The surface this antibody covers is a mostly hydrophobic helix face, edged with acidic side chains and adjoined by a loop whose backbone is open to hydrogen bonding. It belongs to a phosphopantetheine-binding protein from Streptomyces.

Target sequence: MTSSMELITNALTETFGHEVEGIAPDRTLQDLELDSLASVEMALMLQEQTGIPLDDLTPETTIGELADRIDAARAGGAVVASVDRSA

The starting antibody Fv: VH: QVQLVQSGGEVKKPGASVKVSCKASGYIFSNYMISWVRQAPGQGLEWMGWIHPRFGIINYEQKFQGRVTMTTDTSTGTAYMELRSLTSDDTAVYYCARIRLEPLGGRYIVVMDVWGQGTTVTVSS VL: DIQLTQSPDSLAVSLGERATINCKSSQSLYDSDTKKNLLAWYQQKPGQPPKLLIYWADTRASGVPDRFSGSGSGTDFTLTISSLQAEDVAVYYCQQYYGSSFTFGGGTKVDIK

In silico complex, binder last:
């Protein structure tokens, strides 16, 4: 199972074009300059990859906080249903 | 069936606030963003912002930042839009719309696929 | 902000004839990752909310008749109604979802001549 920090780092570098050196647990979503839509897209991708619900994201939320939430939920066995695709 | 039902029309005085509700049914509310769009009499559509109910991520159009608050109540499947410090220029029909999010090639389809019936807000002295 | 300019403001077309509506963007709406243009078209009939017609500039939404088609790329887009029907009397809006703010064109009113 890929670590939560690794999943977040891969999303930021591979999908959103961030440099590895700019990615650290204390970086906030605002520090990464993700606009609101990119933040939603990142959150959707992480939920799909992990099955873990993500709630109440803010510009002040750090990468470390996201990783901690995912890790804690994985330890507790939480799972989120796939995105509803009804047309 | 997917449906958005909005609260009834309102008449307000300048300086007051209005809060419009949008009750969703027929889908998993927290999986879709809700957009708010207004239309002044005889005018075109003006996007106000959107909110993602699960993530809590909000994007307000710059013109409305500071005057608008968008919230959701996931337990009832209801979105709210509050507009403060009303003037006569805020007289309009206010729509909520569901934003469809579907993955395609690393991006998501972001379109307003279901609309509420509209709420008429009239601001007059 | 990305501005959308529609033309004409209004047009009148005989039943069964072609109606053509243009939308010009202040910047490109082409997304190189998906190879799609992030533009949608909406129809608003009198007294009704808007209805989604087209997304990705050229893809019809579910249930939209095939007489509606979208085309264009980059900054210049077109909505075509190949054979106008009475129920097509409406105002048509383009909308971009490329930027962080969504914006609409000013609308094009289509009437029967």
């Amino acid at each position: 199972m890929t670590s939560s920090m690794e999943l977040i780092t891969n999303a930021l570098t591979e999908t959103f074009g961030h440099e590895v050196e700019g990615i650290a647990p204390d970086r906030t979503l605002q520090d990464l300059e993700l606009d609101s839509l990119a933040s939603v897209e990142m959150a959707l991708m992480l939920q799909e990859q992990t099955g873990i619900p993500l709630d109440d994201l803010t510009p002040e939320t750090t990468i470390g906080e996201l990783a901690d939430r995912i890790d804690a939920a994985r330890a507790g066995g939480a799972v989120v249903a796939s995105v509803d695709r009804s047309a | 069936q997917v449906q958005l039902v909005q609260s009834g029309g309102e008449v307000k005085k300048p300086g007051a606030s209005v809060k419009v509700s949008c009750k969703a049914s027929g889908y998993i509310f927290s999986n879709y963003m809700i957009s708010w769009v207004r239309q002044a009499p005889g005018q075109g559509l003006e996007w106000m912002g959107w909110i993602h109910p699960r993530f809590g991520i909000i994007n307000y159009e710059q013109k409305f930042q500071g005057r608008v608050t968008m919230t959701t109540d996931t337990s009832t499947g209801t979105a709210y839009m509050e507009l403060r410090s009303l003037t006569s220029d805020d007289t309009a029909v206010y729509y909520c719309a569901r934003i469809r999010l579907e993955p395609l090639g690393g991006r998501y389809i972001v379109v307003m696929d279901v609309w509420g019936q509209g709420t008429t807000v009239t601001v007059s002295s | 902000d990305i501005q959308l300019t529609q033309s004409p403001d209004s047009l009148a077309v005989s039943l069964g004839e072609r109606a053509t509506i243009n939308c010009k963007s202040s910047q490109s709406l082409y997304d190189s990752d998906t190879k799609k243009n992030l533009l949608a078209w909406y129809q608003q009939k009198p007294g009704q909310p808007p209805k989604l017609l087209i997304y990705w500039a050229d893809t019809r939404a579910s249930g939209v008749p095939d007489r509606f088609s979208g085309s264009g790329s980059g900054t210049d887009f077109t909505l075509t109604i190949s054979s106008l029907q009475a129920e097509d009397v409406a105002v048509y809006y383009c909308q971009q979802y490329y930027g962080s703010s969504f914006t609409f064109g000013g609308g094009t009113k289509v009437d029967i001549k």

Numbering runs sequentially along each chain, without an antibody scheme, and antibody residues are labelled heavy or light. Every structure and binding outcome here is a computational prediction, with nothing measured.

In the starting complex, CDR-H2 lies across the helix and reaches the loop. Heavy M33, W50, H52, F55 and I57 gather around target V40, while in CDR-H3, heavy L101 and Y108 meet target L44 and heavy R107 pairs with target E41. Light S100 rests against target D35. Each variant is built on the reference, meaning the best design so far, and judged against it.

Heavy N59D/light Y97H is predicted to be advantageous. In CDR-H2, the aspartate sits against target S36 as the asparagine did. In CDR-L3, the tyrosine had no lasting contact and the histidine only grazes target L37. More changes elsewhere: light S100 gains hydrogen bonds to target D35 and the backbone of target S36, and heavy R107 settles against target E41. The benefit may therefore be indirect. Both mutations enter the reference.

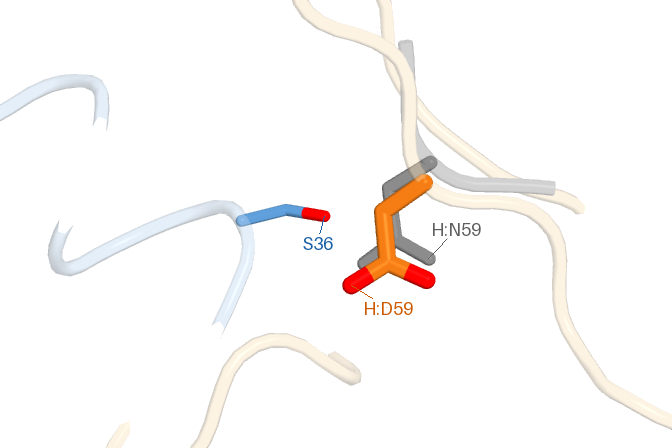
Heavy N59D beside target S36, with the old side chain in gray, the new one in orange and the target in blue. In every panel, a dashed line is a polar contact in that particular model; the text goes by what most predictions agree on, which may be fewer bonds.

Predicted affinity falls sharply with heavy F55R/light D33T. The phenylalanine lay among target V40, A43, L44, Q47 and L54, between helix and loop, whereas light D33 in CDR-L1 only brushed target T15. The variant cannot be placed reliably on the target. Putting a charge into that largely nonpolar patch is a plausible cause, though the light mutation may contribute.

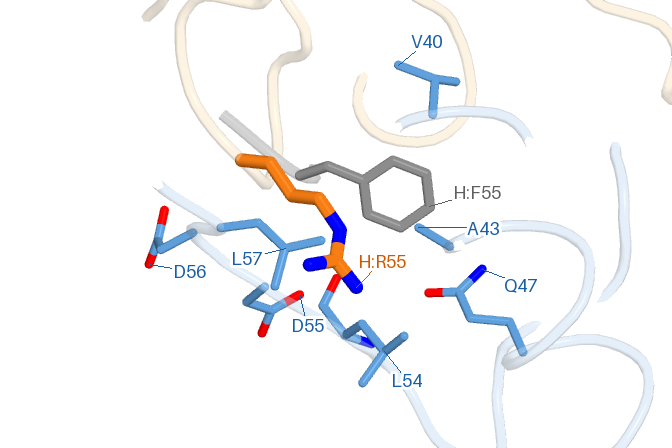
Heavy F55R, laid onto the earlier design's pose, among target V40, A43, Q47 and L54 to L57.

Heavy R54V/light G99A is expected to enhance affinity. The arginine in CDR-H2 engaged the target through a main-chain hydrogen bond with target D56. Valine keeps that bond and also nestles against target D55, suggesting that a compact side chain suits the edge of this loop. Light A99 gives up the glycine's faint touch on target L37. Elsewhere, the heavy Y108 backbone gains a hydrogen bond to target E41, while some contacts lapse, including that of light F102 with target L37. This pair is carried forward.

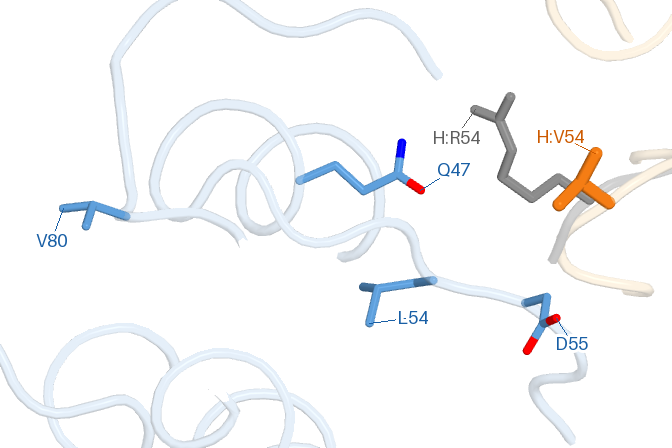
Heavy R54V with target Q47, L54, D55 and V80.

The calculation disfavors heavy F55V/D59N. Valine preserves backbone pairing with the target loop and still reaches target V40, A43 and L57, but loses the ring's contacts with target L44, Q47 and L54. The restored asparagine hydrogen-bonds to target S36, just as the aspartate does in the reference. The visible difference is thus a less completely covered patch, which suggests that size matters here along with hydrophobicity.

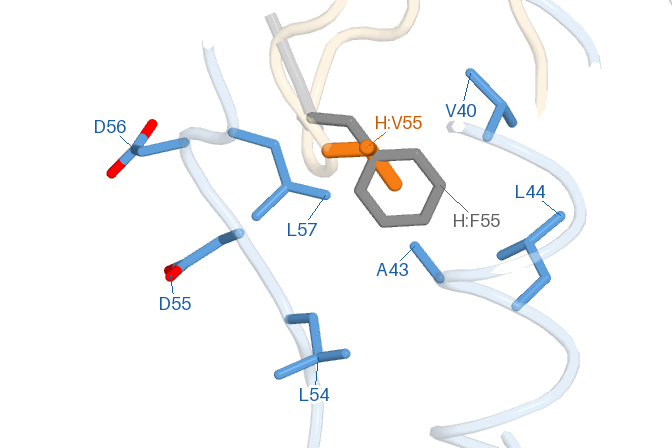
Heavy F55V with target V40, A43, L44 and the loop from L54 to L57.

Heavy F55W/L101P is predicted to be severely damaging. Both original side chains touched target L44, the phenylalanine as part of its broad footing between helix and loop, and no dependable complex emerges without them. Tryptophan may be too bulky for the space, while proline removes a backbone NH and could distort CDR-H3. Either could account for the result.

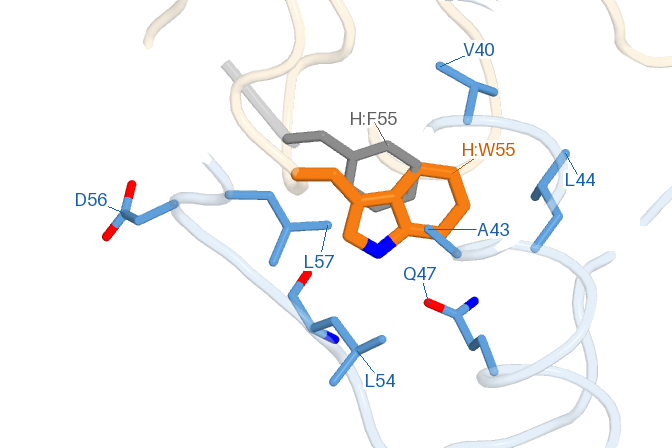
Heavy F55W among target V40, A43, L44, Q47 and L57.

For heavy R107M/light S100G, the prediction is strongly deleterious. Methionine cannot replace the arginine's salt bridge and merely skims target E41. Glycine loses the serine's hydrogen bonds to target D35 and the backbone of target L37, and heavy D59 loses its bond to target S36. New hydrogen bonds from heavy N31 and the heavy I58 backbone apparently do not make up for removing partners from the acidic residues around the hydrophobic face.

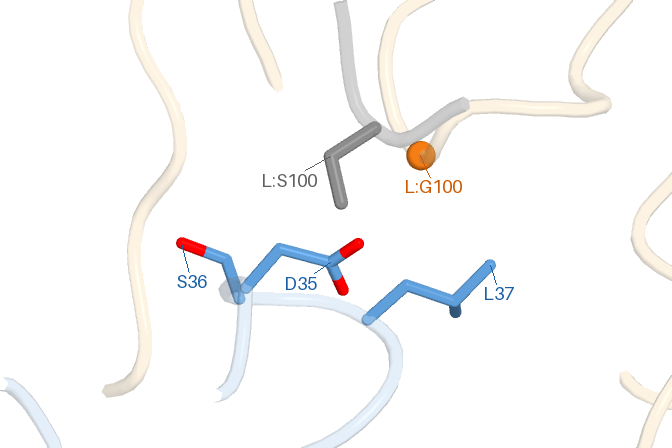
Light S100G next to target D35, S36 and L37.

Heavy H52I/R107Y is expected to reduce affinity greatly. The histidine in CDR-H2 leaned on target V40, and the arginine supplied a positive charge opposite target E41. The variant's placement is too uncertain to read new contacts from it. Tyrosine cannot form the salt bridge, and a branched isoleucine may fit poorly where a flat ring sat, but the effects cannot be separated.

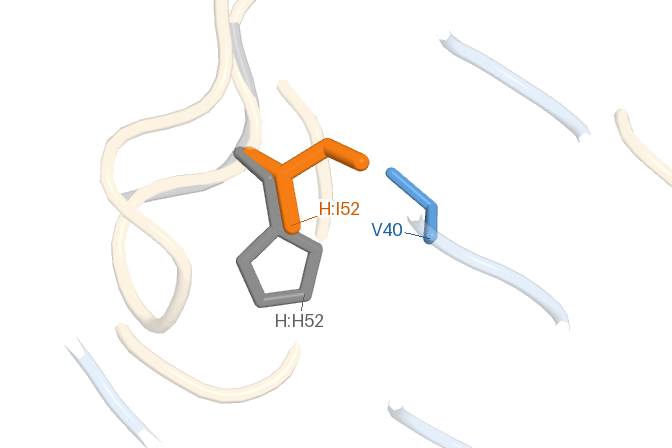
Heavy H52I near target V40, superimposed on the earlier design's pose.

With heavy V54Y/D59N, predicted affinity drops steeply. Tyrosine retains contact with target D55 and extends to target P53, but the valine's main-chain bond with target D56 disappears. Heavy F55 also leaves target L57, and heavy Y108 loses its backbone bond to target E41. Since the asparagine keeps the aspartate's contacts with target S36, a reasonable inference is that the large ring shifts CDR-H2 out of alignment.

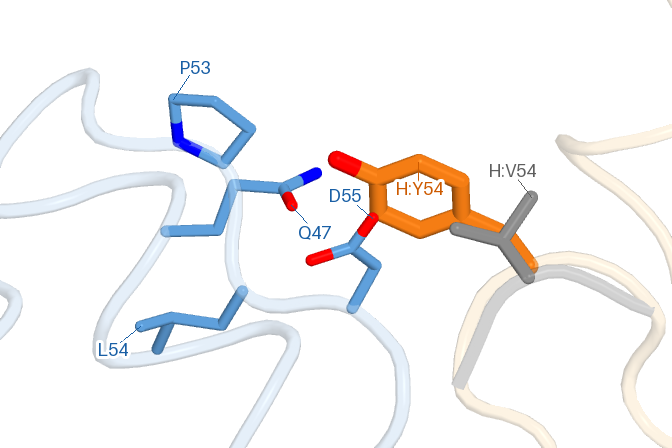
Heavy V54Y alongside target Q47, P53, L54 and D55.

Heavy F55G/I58S is heavily disfavored by the calculation. The isoleucine had only a marginal contact with target S36, whereas the phenylalanine spanned helix and loop. No trustworthy binding arrangement is found for the variant. Glycine removes that whole side chain and loosens the backbone, which seems the likelier problem, although serine could also unsettle CDR-H2.

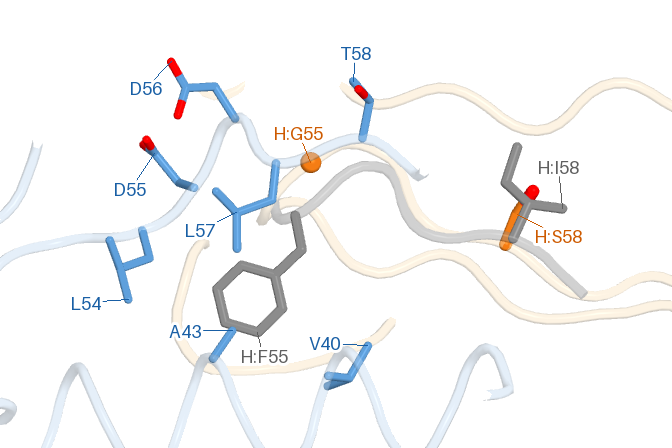
Heavy F55G/I58S with target V40, A43 and L54 to T58.

Heavy W50L/Y108F is predicted to be highly deleterious. The tryptophan at the start of CDR-H2 covered target S36, L37 and V40, and the tyrosine lay against target E41 and L44. The modelled complex is too doubtful to show what their replacements do. Leucine probably cannot cover as much helix as the broad indole ring, but the loss of the tyrosine hydroxyl may matter too.

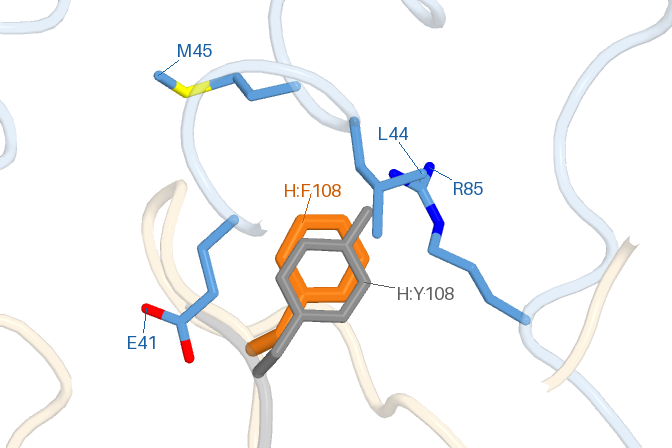
Heavy Y108F with target E41, L44, M45 and R85.

Heavy I57V/Y108F is expected to reduce affinity. Valine, a carbon shorter than isoleucine, still meets target S36, V40 and L57 but no longer reaches target S39, and heavy F55 slips off target L57. The new phenylalanine stays against target E41 and L44, without the tyrosine's backbone hydrogen bond. It touches target R85, and heavy N31 also picks up contacts on the target's tail, but these seem a poor exchange for a looser central fit.

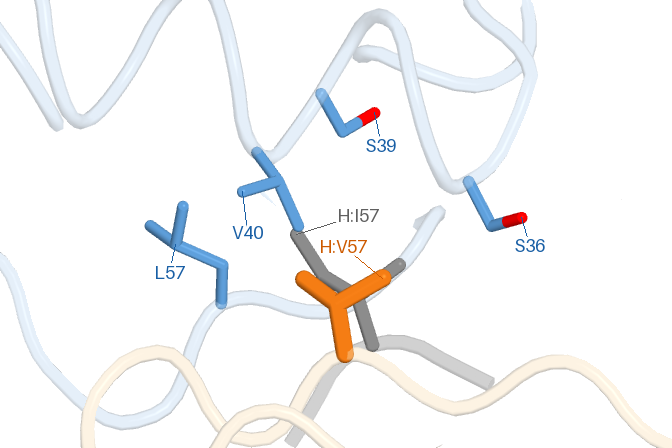
Heavy I57V facing target S36, S39, V40 and L57.

A large fall in predicted affinity accompanies heavy M33L/V54K. In CDR-H1, leucine hardly reaches target V40, where methionine made steady contact. Lysine keeps the main-chain bond with target D56 and adds a hydrogen bond to target Q47, but gives up the valine's packing against target D55. Light S100 also loses its hydrogen bonds to the target. Close fit may count for more than an added positive charge, which forms no salt bridge despite the nearby aspartates.

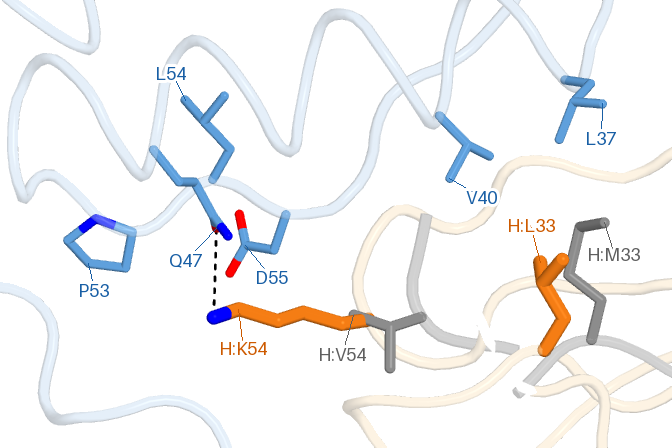
Heavy M33L/V54K with target L37, V40, Q47 and P53 to D55.

The calculation strongly disfavors heavy V54Y/G56F. Tyrosine touches target D55 and hydrogen-bonds to target Q47, again losing the valine's backbone link to target D56. The glycine just brushed target L57, and its replacement does no more with target D55. Meanwhile, heavy F55 loses its backbone bond to target L57, and heavy I57 its packing on that same residue. The added bulk, or the loss of a flexible glycine in the turn, probably disrupts the pairing of the loops.

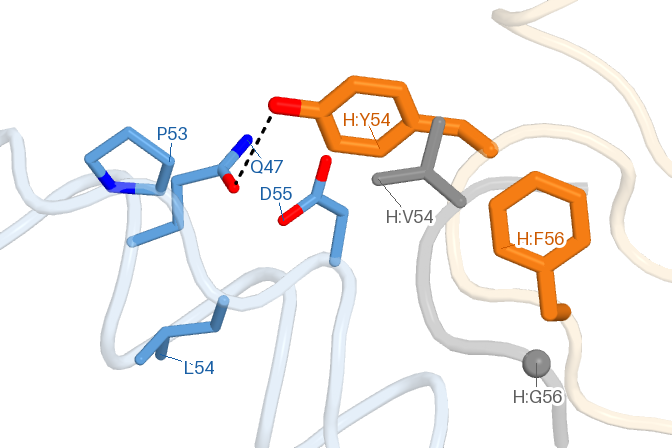
Heavy V54Y/G56F near target Q47, P53, L54 and D55.

Predicted affinity rises with heavy I57L/light H97L. Moving the branch point takes the heavy side chain off target S36 and onto target T58, while it keeps target S39, V40 and L57. Light position 97 has no stable target contact before or after. The surroundings adjust: heavy L101 reaches target V40, light F102 returns to target L37, and the heavy I58 backbone bonds to target S36. Heavy D59 releases target S36, and light S100 loses its bond to target D35. Better nonpolar packing may outweigh those losses, and the variant becomes the reference.

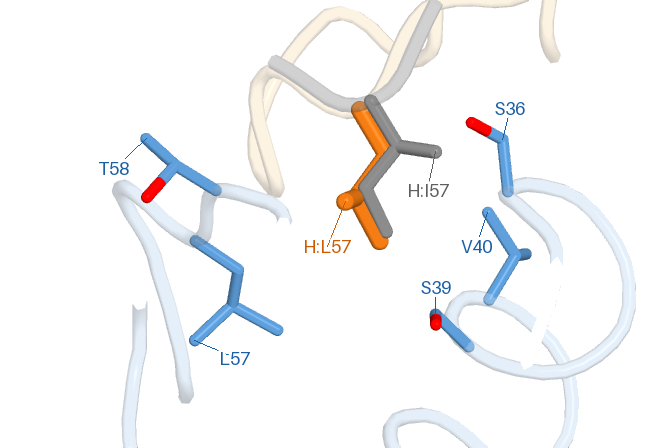
Heavy I57L with target S36, S39, V40, L57 and T58.

Heavy R107H/Y108V is predicted to be very damaging. Histidine hydrogen-bonds to target E41 but lacks the arginine's salt bridge and its contact with target T15. Valine keeps the tyrosine's partners and backbone bond, with less surface to offer. Heavy F55 also loses target L57, and heavy L101 loses target V40. A shorter, mostly uncharged histidine is probably a poor substitute for arginine, although the smaller neighbor may share the blame.

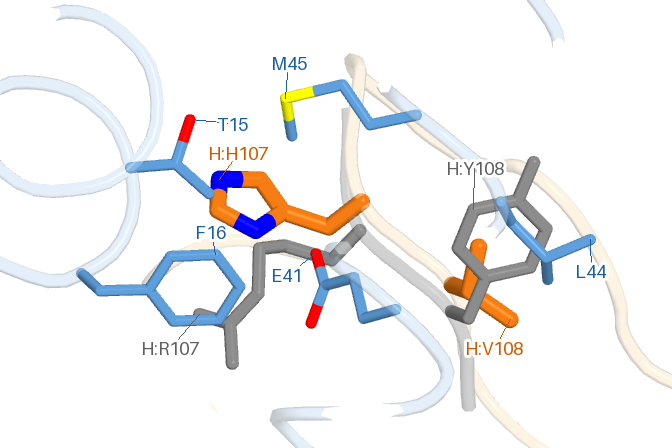
Heavy R107H/Y108V with target T15, F16, E41, L44 and M45.

The best design overall carries heavy R54V/I57L/N59D and light Y97L/G99A relative to the start. The calculation favors it over the starting antibody by a wide margin, and its interface is predicted with confidence.

Its sequence: VH: QVQLVQSGGEVKKPGASVKVSCKASGYIFSNYMISWVRQAPGQGLEWMGWIHPVFGLIDYEQKFQGRVTMTTDTSTGTAYMELRSLTSDDTAVYYCARIRLEPLGGRYIVVMDVWGQGTTVTVSS VL: DIQLTQSPDSLAVSLGERATINCKSSQSLYDSDTKKNLLAWYQQKPGQPPKLLIYWADTRASGVPDRFSGSGSGTDFTLTISSLQAEDVAVYYCQQLYASSFTFGGGTKVDIK

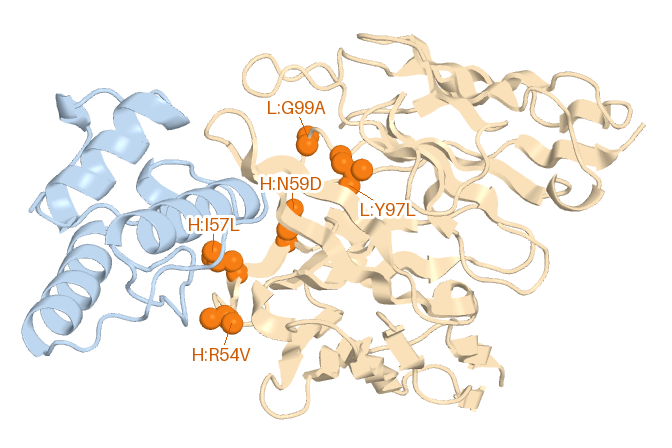
The whole final complex, with the target in pale blue, the antibody in pale orange and the side chains that differ from the start as orange spheres.

Against this target, the predictions favor close hydrophobic coverage of target L37, V40, A43 and L44. Because mutations came in pairs, each single-position preference is an inference. The clearest is phenylalanine at heavy 55, where variants with smaller, larger or charged residues all fare worse. Around it, the favored design retains heavy M33, W50, H52 and L101 against target V40, and heavy Y108 against target E41 and L44. Heavy 57 appears to need an aliphatic side chain long enough to reach target S39, with leucine also reaching target T58.

At the edges, the predictions favor arginine at heavy 107 for its salt bridge to target E41, and a compact valine at heavy 54 with glycine at heavy 56, leaving CDR-H2 free to pair with the backbone of target D56 and L57. Heavy D59 and light L97, A99 and S100 belong to the favored design, though its contacts do not explain why. The changes to avoid are those that crowd the CDR-H2 turn, thin the packing over the helix or remove the charge facing target E41, even when they bring a new contact at the periphery.